The target is a RelE/ParE family toxin from a type II toxin-antitoxin system of Opitutae bacteria. Its binding site runs from a short strand at the N-terminus onto neighbouring helices, and mixes charged side chains with aliphatic and aromatic ones.

Target sequence: MQIRHLKEAVADARREYLFWQKQRAGLEKEFAEEFEAAIRAISLSPDGYVRVSKKRELRRFYEKRFHTQIIYEHLPEENLLQIVRVYNARMNPFRFVPEE

The starting design was a helical minibinder of 94 residues: PSLVDQMLELARNGGSEEEVRAVAREMSIDEMIEFLRAVIDDPELVEAGADIGSILWDEAVEANGGREDTPEMIALRAVVDDVATRALKHFFRR

In silico complex, binder last:
């Protein structure tokens, strides 16, 4: 399965990495490990997580250690997993995927 | 200098979005792929290359009348995606 990180998701992931680095040296590496593990978990069960949009195949994975919400779209005809946004639920009370 | 070389210089020197778009509008899809393959394994360029790759995609879609489903557009998208993934992994290894 091919993984596509949208530009916004890359910026989100970089921002979260730097946020955890500022909290304590080393946390950014742990965040990165959990983020990559989350992508692998989504890849193994791309349709297994809660759907969050009626207009698109958008779903949400919750990474519980860092409270990271990964918004993604599974496009099975393209064998593609598209990472759309990466949010921190604790630092941002935003519950909705911003409109496309 | 070739269009690929011009884009490599923009990646090295931090060229503006406007400068990148100007070069991108003249590039063929094959030249865009050549650029992306040159940056994907270069740890100093891969992050800038991912940013440029997003712009290359936008310009290629526009030049192709909004179509994304031709074989050459599919190939371009795959390399753009690979560069973006590599750039993020490289960022995480800082």
């Amino acid at each position: 399965m091919q993984i596509r990180h949208l530009k916004e998701a890359v910026a989100d992931a970089r921002r979260e990495y730097l946020f955890w680095q500022k909290q304590r040296a080393g946390l950014e590496k742990e965040f990165a490990e959990e983020f990559e593990a989350a992508i692998r978990a989504i890849s193994l069960s791309p349709d297994g997580y809660v759907r969050v949009s009626k207009k698109r195949e958008l779903r949400r994975f919750y990474e519980k250690r860092f409270h990271t919400q990964i918004i993604y779209e599974h496009l099975p005809e393209e064998n593609l997993l598209q990472i759309v946004r990466v949010y921190n639920a604790r630092m941002n009370p935003f519950r909705f995927v911003p409109e496309e | 200098p070739s269009l690929v070389d011009q884009m490599l210089e923009l990646a090295r020197n931090g060229g503006s979005e406007e400068e990148v778009r100007a070069v991108a509008r003249e590039m063929s899809i094959d030249e865009m792929i050549e650029f992306l393959r040159a940056v994907i394994d270069d740890p100093e360029l891969v992050e800038a290359g991912a940013d440029i790759g997003s712009i290359l995609w936008d310009e290629a879609v526009e030049a192709n009348g909004g179509r994304e489903d031709t074989p050459e557009m599919i190939a371009l998208r795959a390399v753009v995606d690979d560069v973006a993934t590599r750039a993020l992994k490289h960022f995480f290894r800082r």

All structures and binding outcomes here were computed, not measured.

In the starting model, the binder's helix 5 made most of the contacts. Its Arg77 and Asp81 both lay against target Arg4, Leu88 rested on target His5 and Ala13, and Phe91 and Phe92 met the surface around target Tyr17. From helix 4, Glu47 formed a salt bridge with target Arg14. Each mutant was built on the running best, initially this design.

A84Q+L88S was scored first, and the verdict was a large predicted loss. Binder Ala84 had no stable contact, but Leu88 had covered target His5 and Ala13, a job for which serine is probably too small and polar. The mutant could not be placed reliably on the target, so its new contacts are unknown.

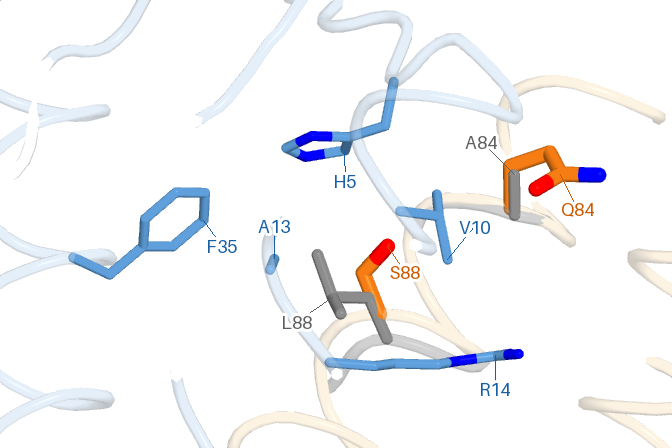
L88S and A84Q overlaid on the earlier pose near target His5, Val10 and Ala13, with old side chains gray, new ones orange and target residues blue. Throughout, dashed lines are the polar contacts of just the one model drawn; some don't hold up in repeat predictions, and the text doesn't count them.

Against the running best, the predicted binding of D81Y+L88Y was judged far worse. One tyrosine removed the binder's salt bridge to target Arg4, and the other put a broad ring where leucine had fitted against target His5 and Ala13. Lost charge or crowding could explain why no dependable complex emerged.

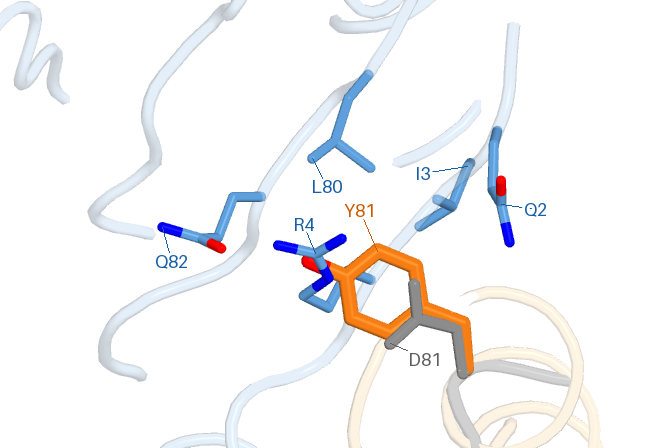
D81Y overlaid on the earlier pose, near target Gln2, Ile3 and Arg4.

According to the prediction, R77F+D81E made the binder much worse at holding the target. Phenylalanine removed a positive charge beside target Arg4, and glutamate kept the negative one, which sounds helpful. Yet the binding mode became uncertain, and simple charge pairing does not explain why.

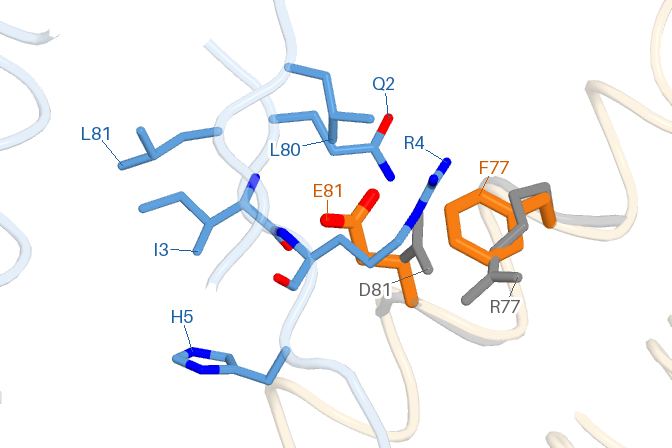
D81E and R77F overlaid on the earlier pose, beside target Ile3, Arg4 and His5.

The binder was next changed by D81P+F91V, and modelled binding was severely impaired. Proline cannot pair with target Arg4 and tends to break helices, while valine lacks the reach of the ring that had spanned target Arg14, Tyr17 and Leu18. No trustworthy placement was found.

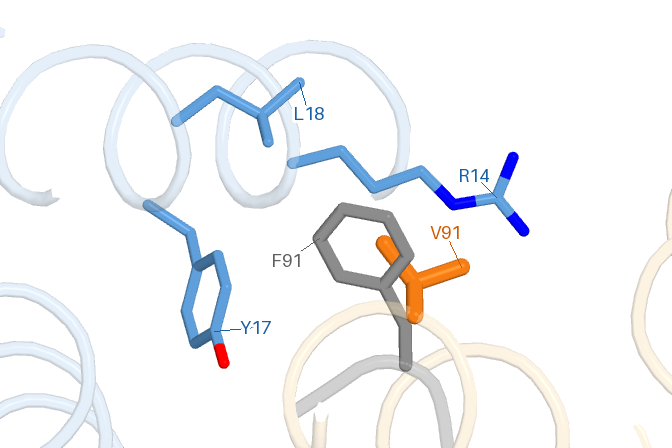
F91V overlaid on the earlier pose, facing target Arg14, Tyr17 and Leu18.

With D81Q+D82Y, binding was expected to be poorer. Binder Asp81 had paired with target Arg4, whereas Asp82 only grazed target Gln2. The new arrangement was uncertain, but removing two acids plausibly weakened the attraction to that arginine.

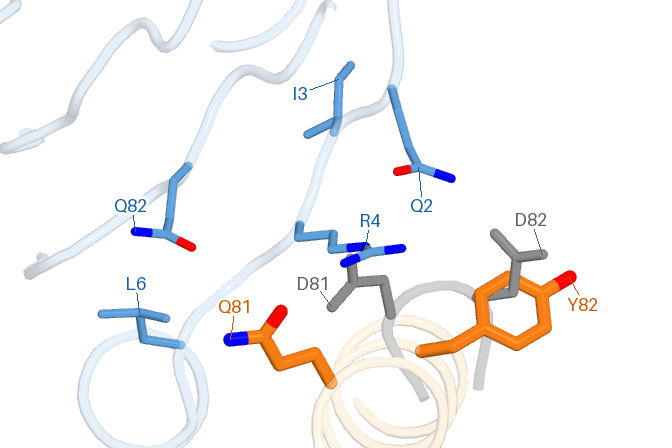
D81Q and D82Y near target Gln2, Arg4 and Leu6.

D81W+F91E badly undermined the predicted interaction. The binder traded its acid at target Arg4 for a bulky ring, and its ring at target Tyr17 and Leu18 for an acid. Both look like chemical mismatches, though there was no reliable pose to confirm it.

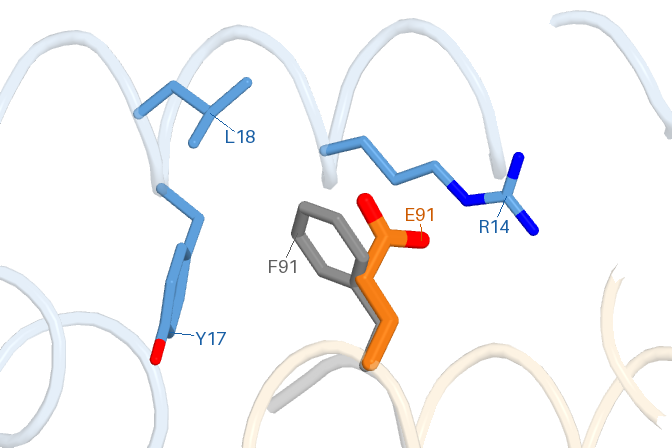
F91E overlaid on the earlier pose, with target Arg14, Tyr17 and Leu18.

The verdict on T85I+F92W was a heavy predicted loss. Binder Thr85 had only brushed target Ile3 and His5, but Phe92 had nestled among target Tyr17, Ala32, Phe35 and Glu36. Tryptophan may be too large for that spot, although the mutant's placement was unresolved and isoleucine could share the blame.

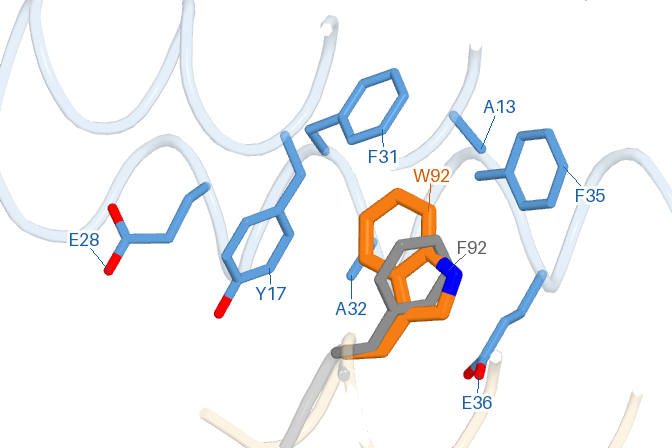
F92W overlaid on the earlier pose, among target Tyr17, Ala32, Phe35 and Glu36.

Compared with the running best, T85I+L88H was predicted to bind far worse. Isoleucine again removed the binder's hydroxyl near the target strand, and histidine brought a polar ring to leucine's place on target His5 and Ala13. As with serine and tyrosine there, no convincing complex formed, hinting that position 88 prefers an aliphatic side chain.

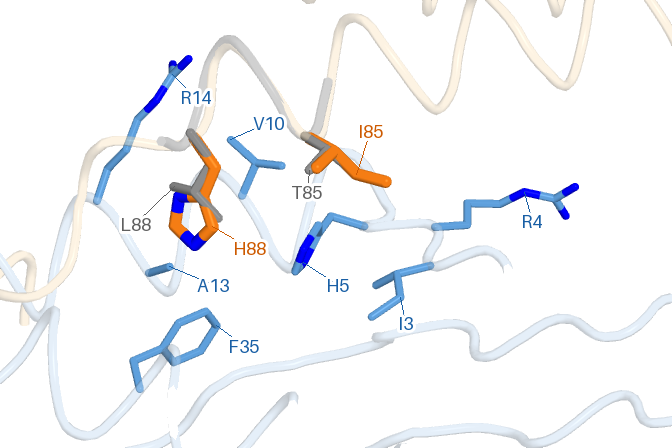
L88H and T85I overlaid on the earlier pose, near target Ile3, His5 and Ala13.

The prediction was that M32K+A78D made the binder far better at holding the target. Binder Ala78 had just skimmed target Gln2, but Asp78 lay against target Arg4 and formed a salt bridge. Binder Arg77 left that like-charged neighbour to rest on target Lys7 and pair with target Glu8. Binder Trp57 also reached Lys7, while Glu47 lost its bridge to target Arg14.

Better charge matching is the likely explanation. Position 32, in binder helix 3, had no lasting contact before or after, but a contribution from it cannot be excluded. This mutant became the running best.

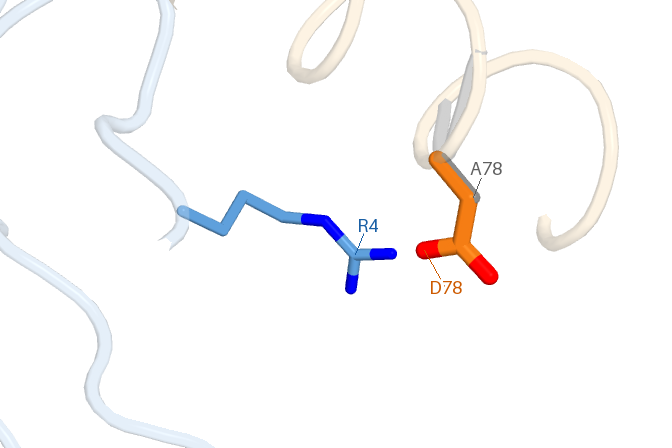
A78D beside target Arg4, with the old binder overlaid on the new pose.

W57F+V61K followed, and predicted binding was enhanced. In binder helix 4, the smaller ring at position 57 still leaned on target Lys7, and neither valine nor lysine at position 61 steadily touched the target. The contacts do not explain the gain. Both substitutions were carried forward.

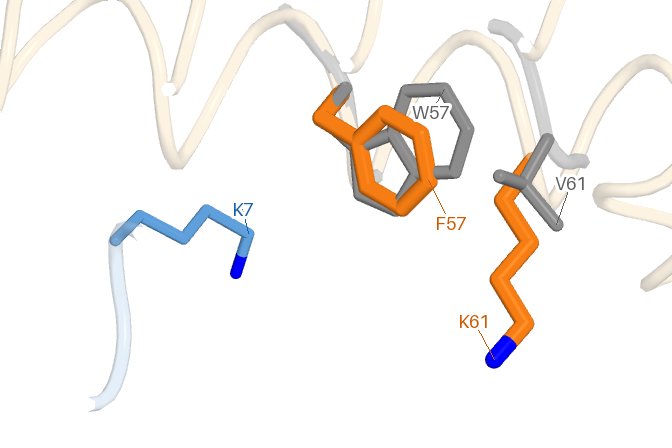
W57F and V61K with target Lys7.

With D81R+A84R added, binding was expected to be much poorer. By now, binder Asp81 hydrogen-bonded to the backbone of target Lys7, and Ala84 sat against target Lys7 and Val10. Arg81 bonded to target Gln82 instead, while Arg84 lost Val10 and brought positive charge up to Lys7. Hydrogen bonds appeared elsewhere, but the salt bridges from binder Asp51 to target Arg14 and from binder Arg77 to target Glu8 disappeared. This basic surface probably resists extra arginines.

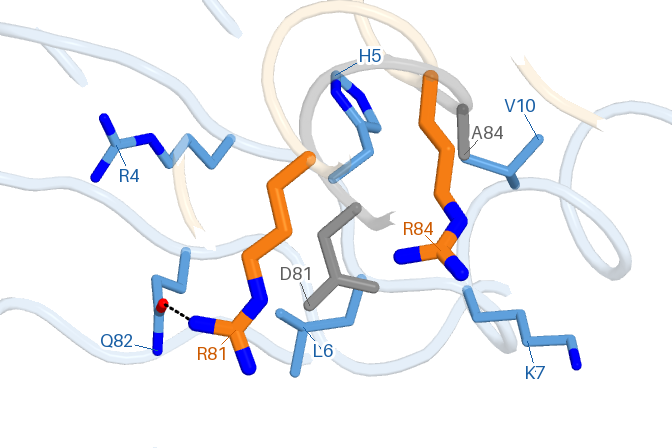
D81R and A84R among target Arg4, Lys7, Val10 and Gln82.

D82H+F91I sharply undermined the modelled interaction. Binder Asp82 had a salt bridge to target Arg4 in the running best, whereas histidine merely grazed target Gln2. Ile91 kept target Arg14 and Tyr17 but missed Leu18, and binder Asp78 no longer pressed against Arg4. The grip seems to have loosened in both regions.

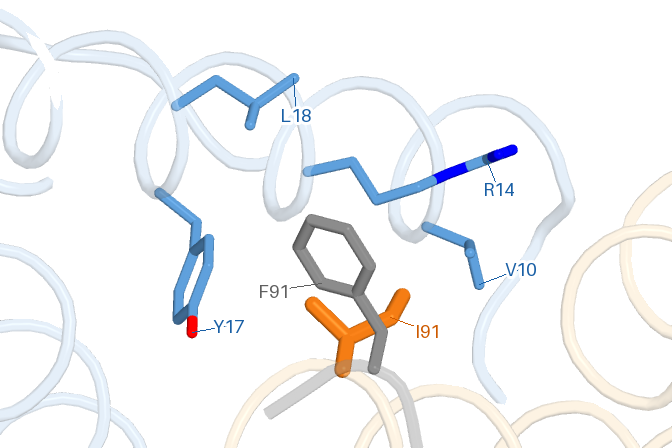
F91I facing target Arg14, Tyr17 and Leu18.

F92S+R94M was scored as a large predicted loss. Binder Arg94, in the terminal loop, had only glancing contact with target Tyr17 and Lys29. The likelier cause is Ser92, which cannot fill the ring's space between target Tyr17 and Phe35, though the mutant's position could not be established.

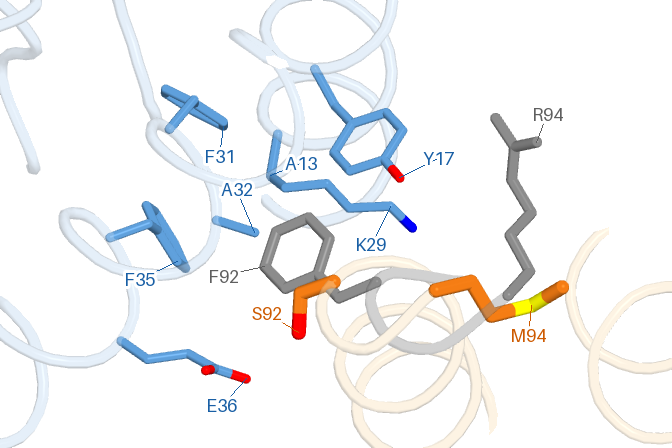
F92S and R94M overlaid on the earlier pose, near target Tyr17, Lys29 and Phe35.

The computed binding of R77K+V79A was judged worse than that of the running best. Binder Lys77 stayed against target Lys7 but lost the salt bridge to target Glu8, perhaps because lysine lacks arginine's reach and forked tip. Binder position 79 made no consistent contact in either form.

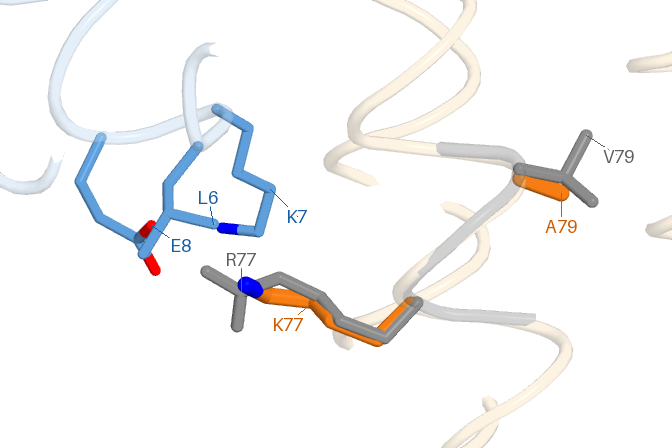
R77K and V79A near target Leu6, Lys7 and Glu8.

According to the prediction, D78K+R94P left the binder far less able to hold the target. Lys78 gave up the salt bridge to target Arg4, and the binder shifted. Its Arg77 abandoned target Lys7 and Glu8 to return beside Arg4, and its Glu47 replaced Asp51 at target Arg14. Pro94 stayed peripheral, like the arginine before it. This return to the starting contacts suggests that Asp78 helps set the binder's position.

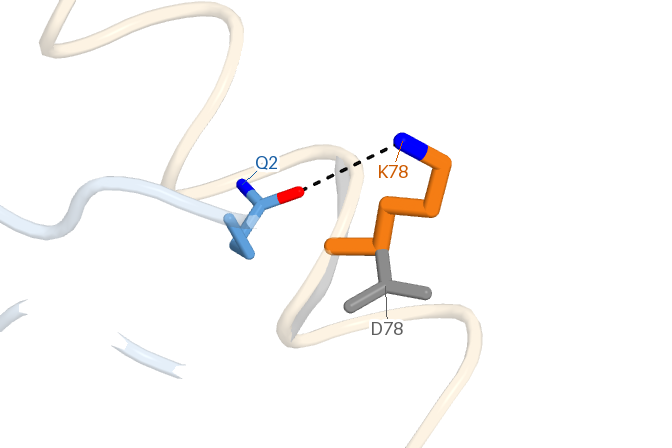
D78K near target Gln2, with the old binder overlaid on the new pose.

Changing the binder by D81M+T85W greatly impaired predicted binding. Asp81 and Thr85 had hydrogen-bonded to the target backbone at Lys7 and His5, respectively. Larger, greasier side chains are unlikely to reproduce those close polar contacts, and no credible pose resulted.

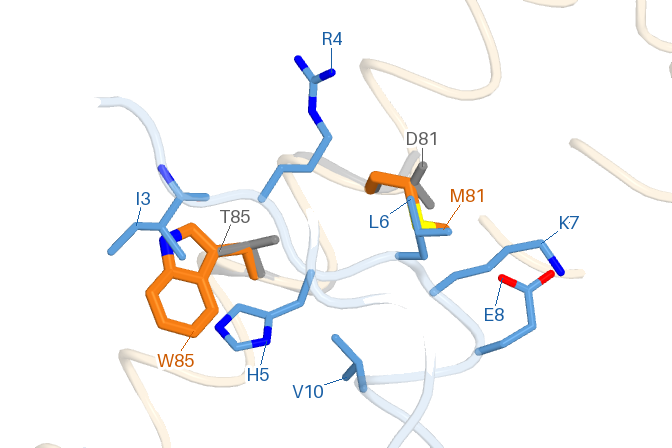
D81M and T85W overlaid on the earlier pose, along target Arg4, His5, Leu6 and Lys7.

With D82K+F92L, binding was expected to be poorer. Binder Lys82 lost the bridge to target Arg4, and binder Asp78 sat less snugly on that arginine. Leu92 retained target Tyr17, Ala32 and Phe35 but not Glu36, so leucine may be a partial stand-in for the ring.

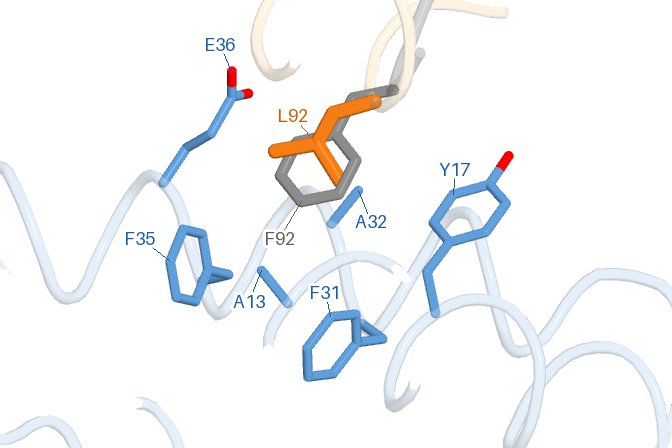
F92L among target Tyr17, Ala32, Phe35 and Glu36.

The best design overall carried M32K+W57F+V61K+A78D. It was predicted to bind far better than the start, with a confidently modelled interface.

Final sequence: PSLVDQMLELARNGGSEEEVRAVAREMSIDEKIEFLRAVIDDPELVEAGADIGSILFDEAKEANGGREDTPEMIALRDVVDDVATRALKHFFRR

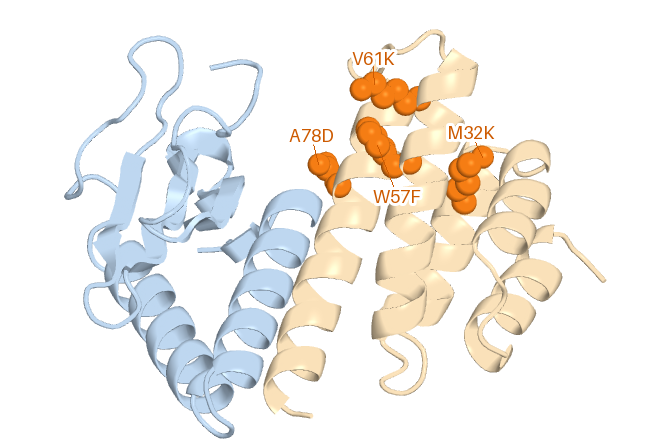
The final complex, with the target pale blue, the binder pale orange and the side chains that differ from the start as orange spheres.

For this target, the predictions favor a helix with matched charges at one end and hydrophobic side chains at the other. Binder Asp78 and Asp82 pair with target Arg4, and binder Arg77 with target Glu8. From the adjacent helix, Asp51 pairs with target Arg14 and Phe57 rests on target Lys7. In the middle, the binder's short polar Asp81 and Thr85 bond to the target backbone, beside a small Ala84. Further along, its Leu88 covers target His5, Val10 and Ala13, and phenylalanines at 91 and 92 engage the patch around target Tyr17.

Substitutions always came in pairs, so preferences at single positions remain inferences. With that caveat, the predictions favor keeping Asp81, Leu88 and both of those phenylalanines, and avoiding positive charge at binder positions 78, 81, 82 and 84, where it would face target Arg4 or Lys7.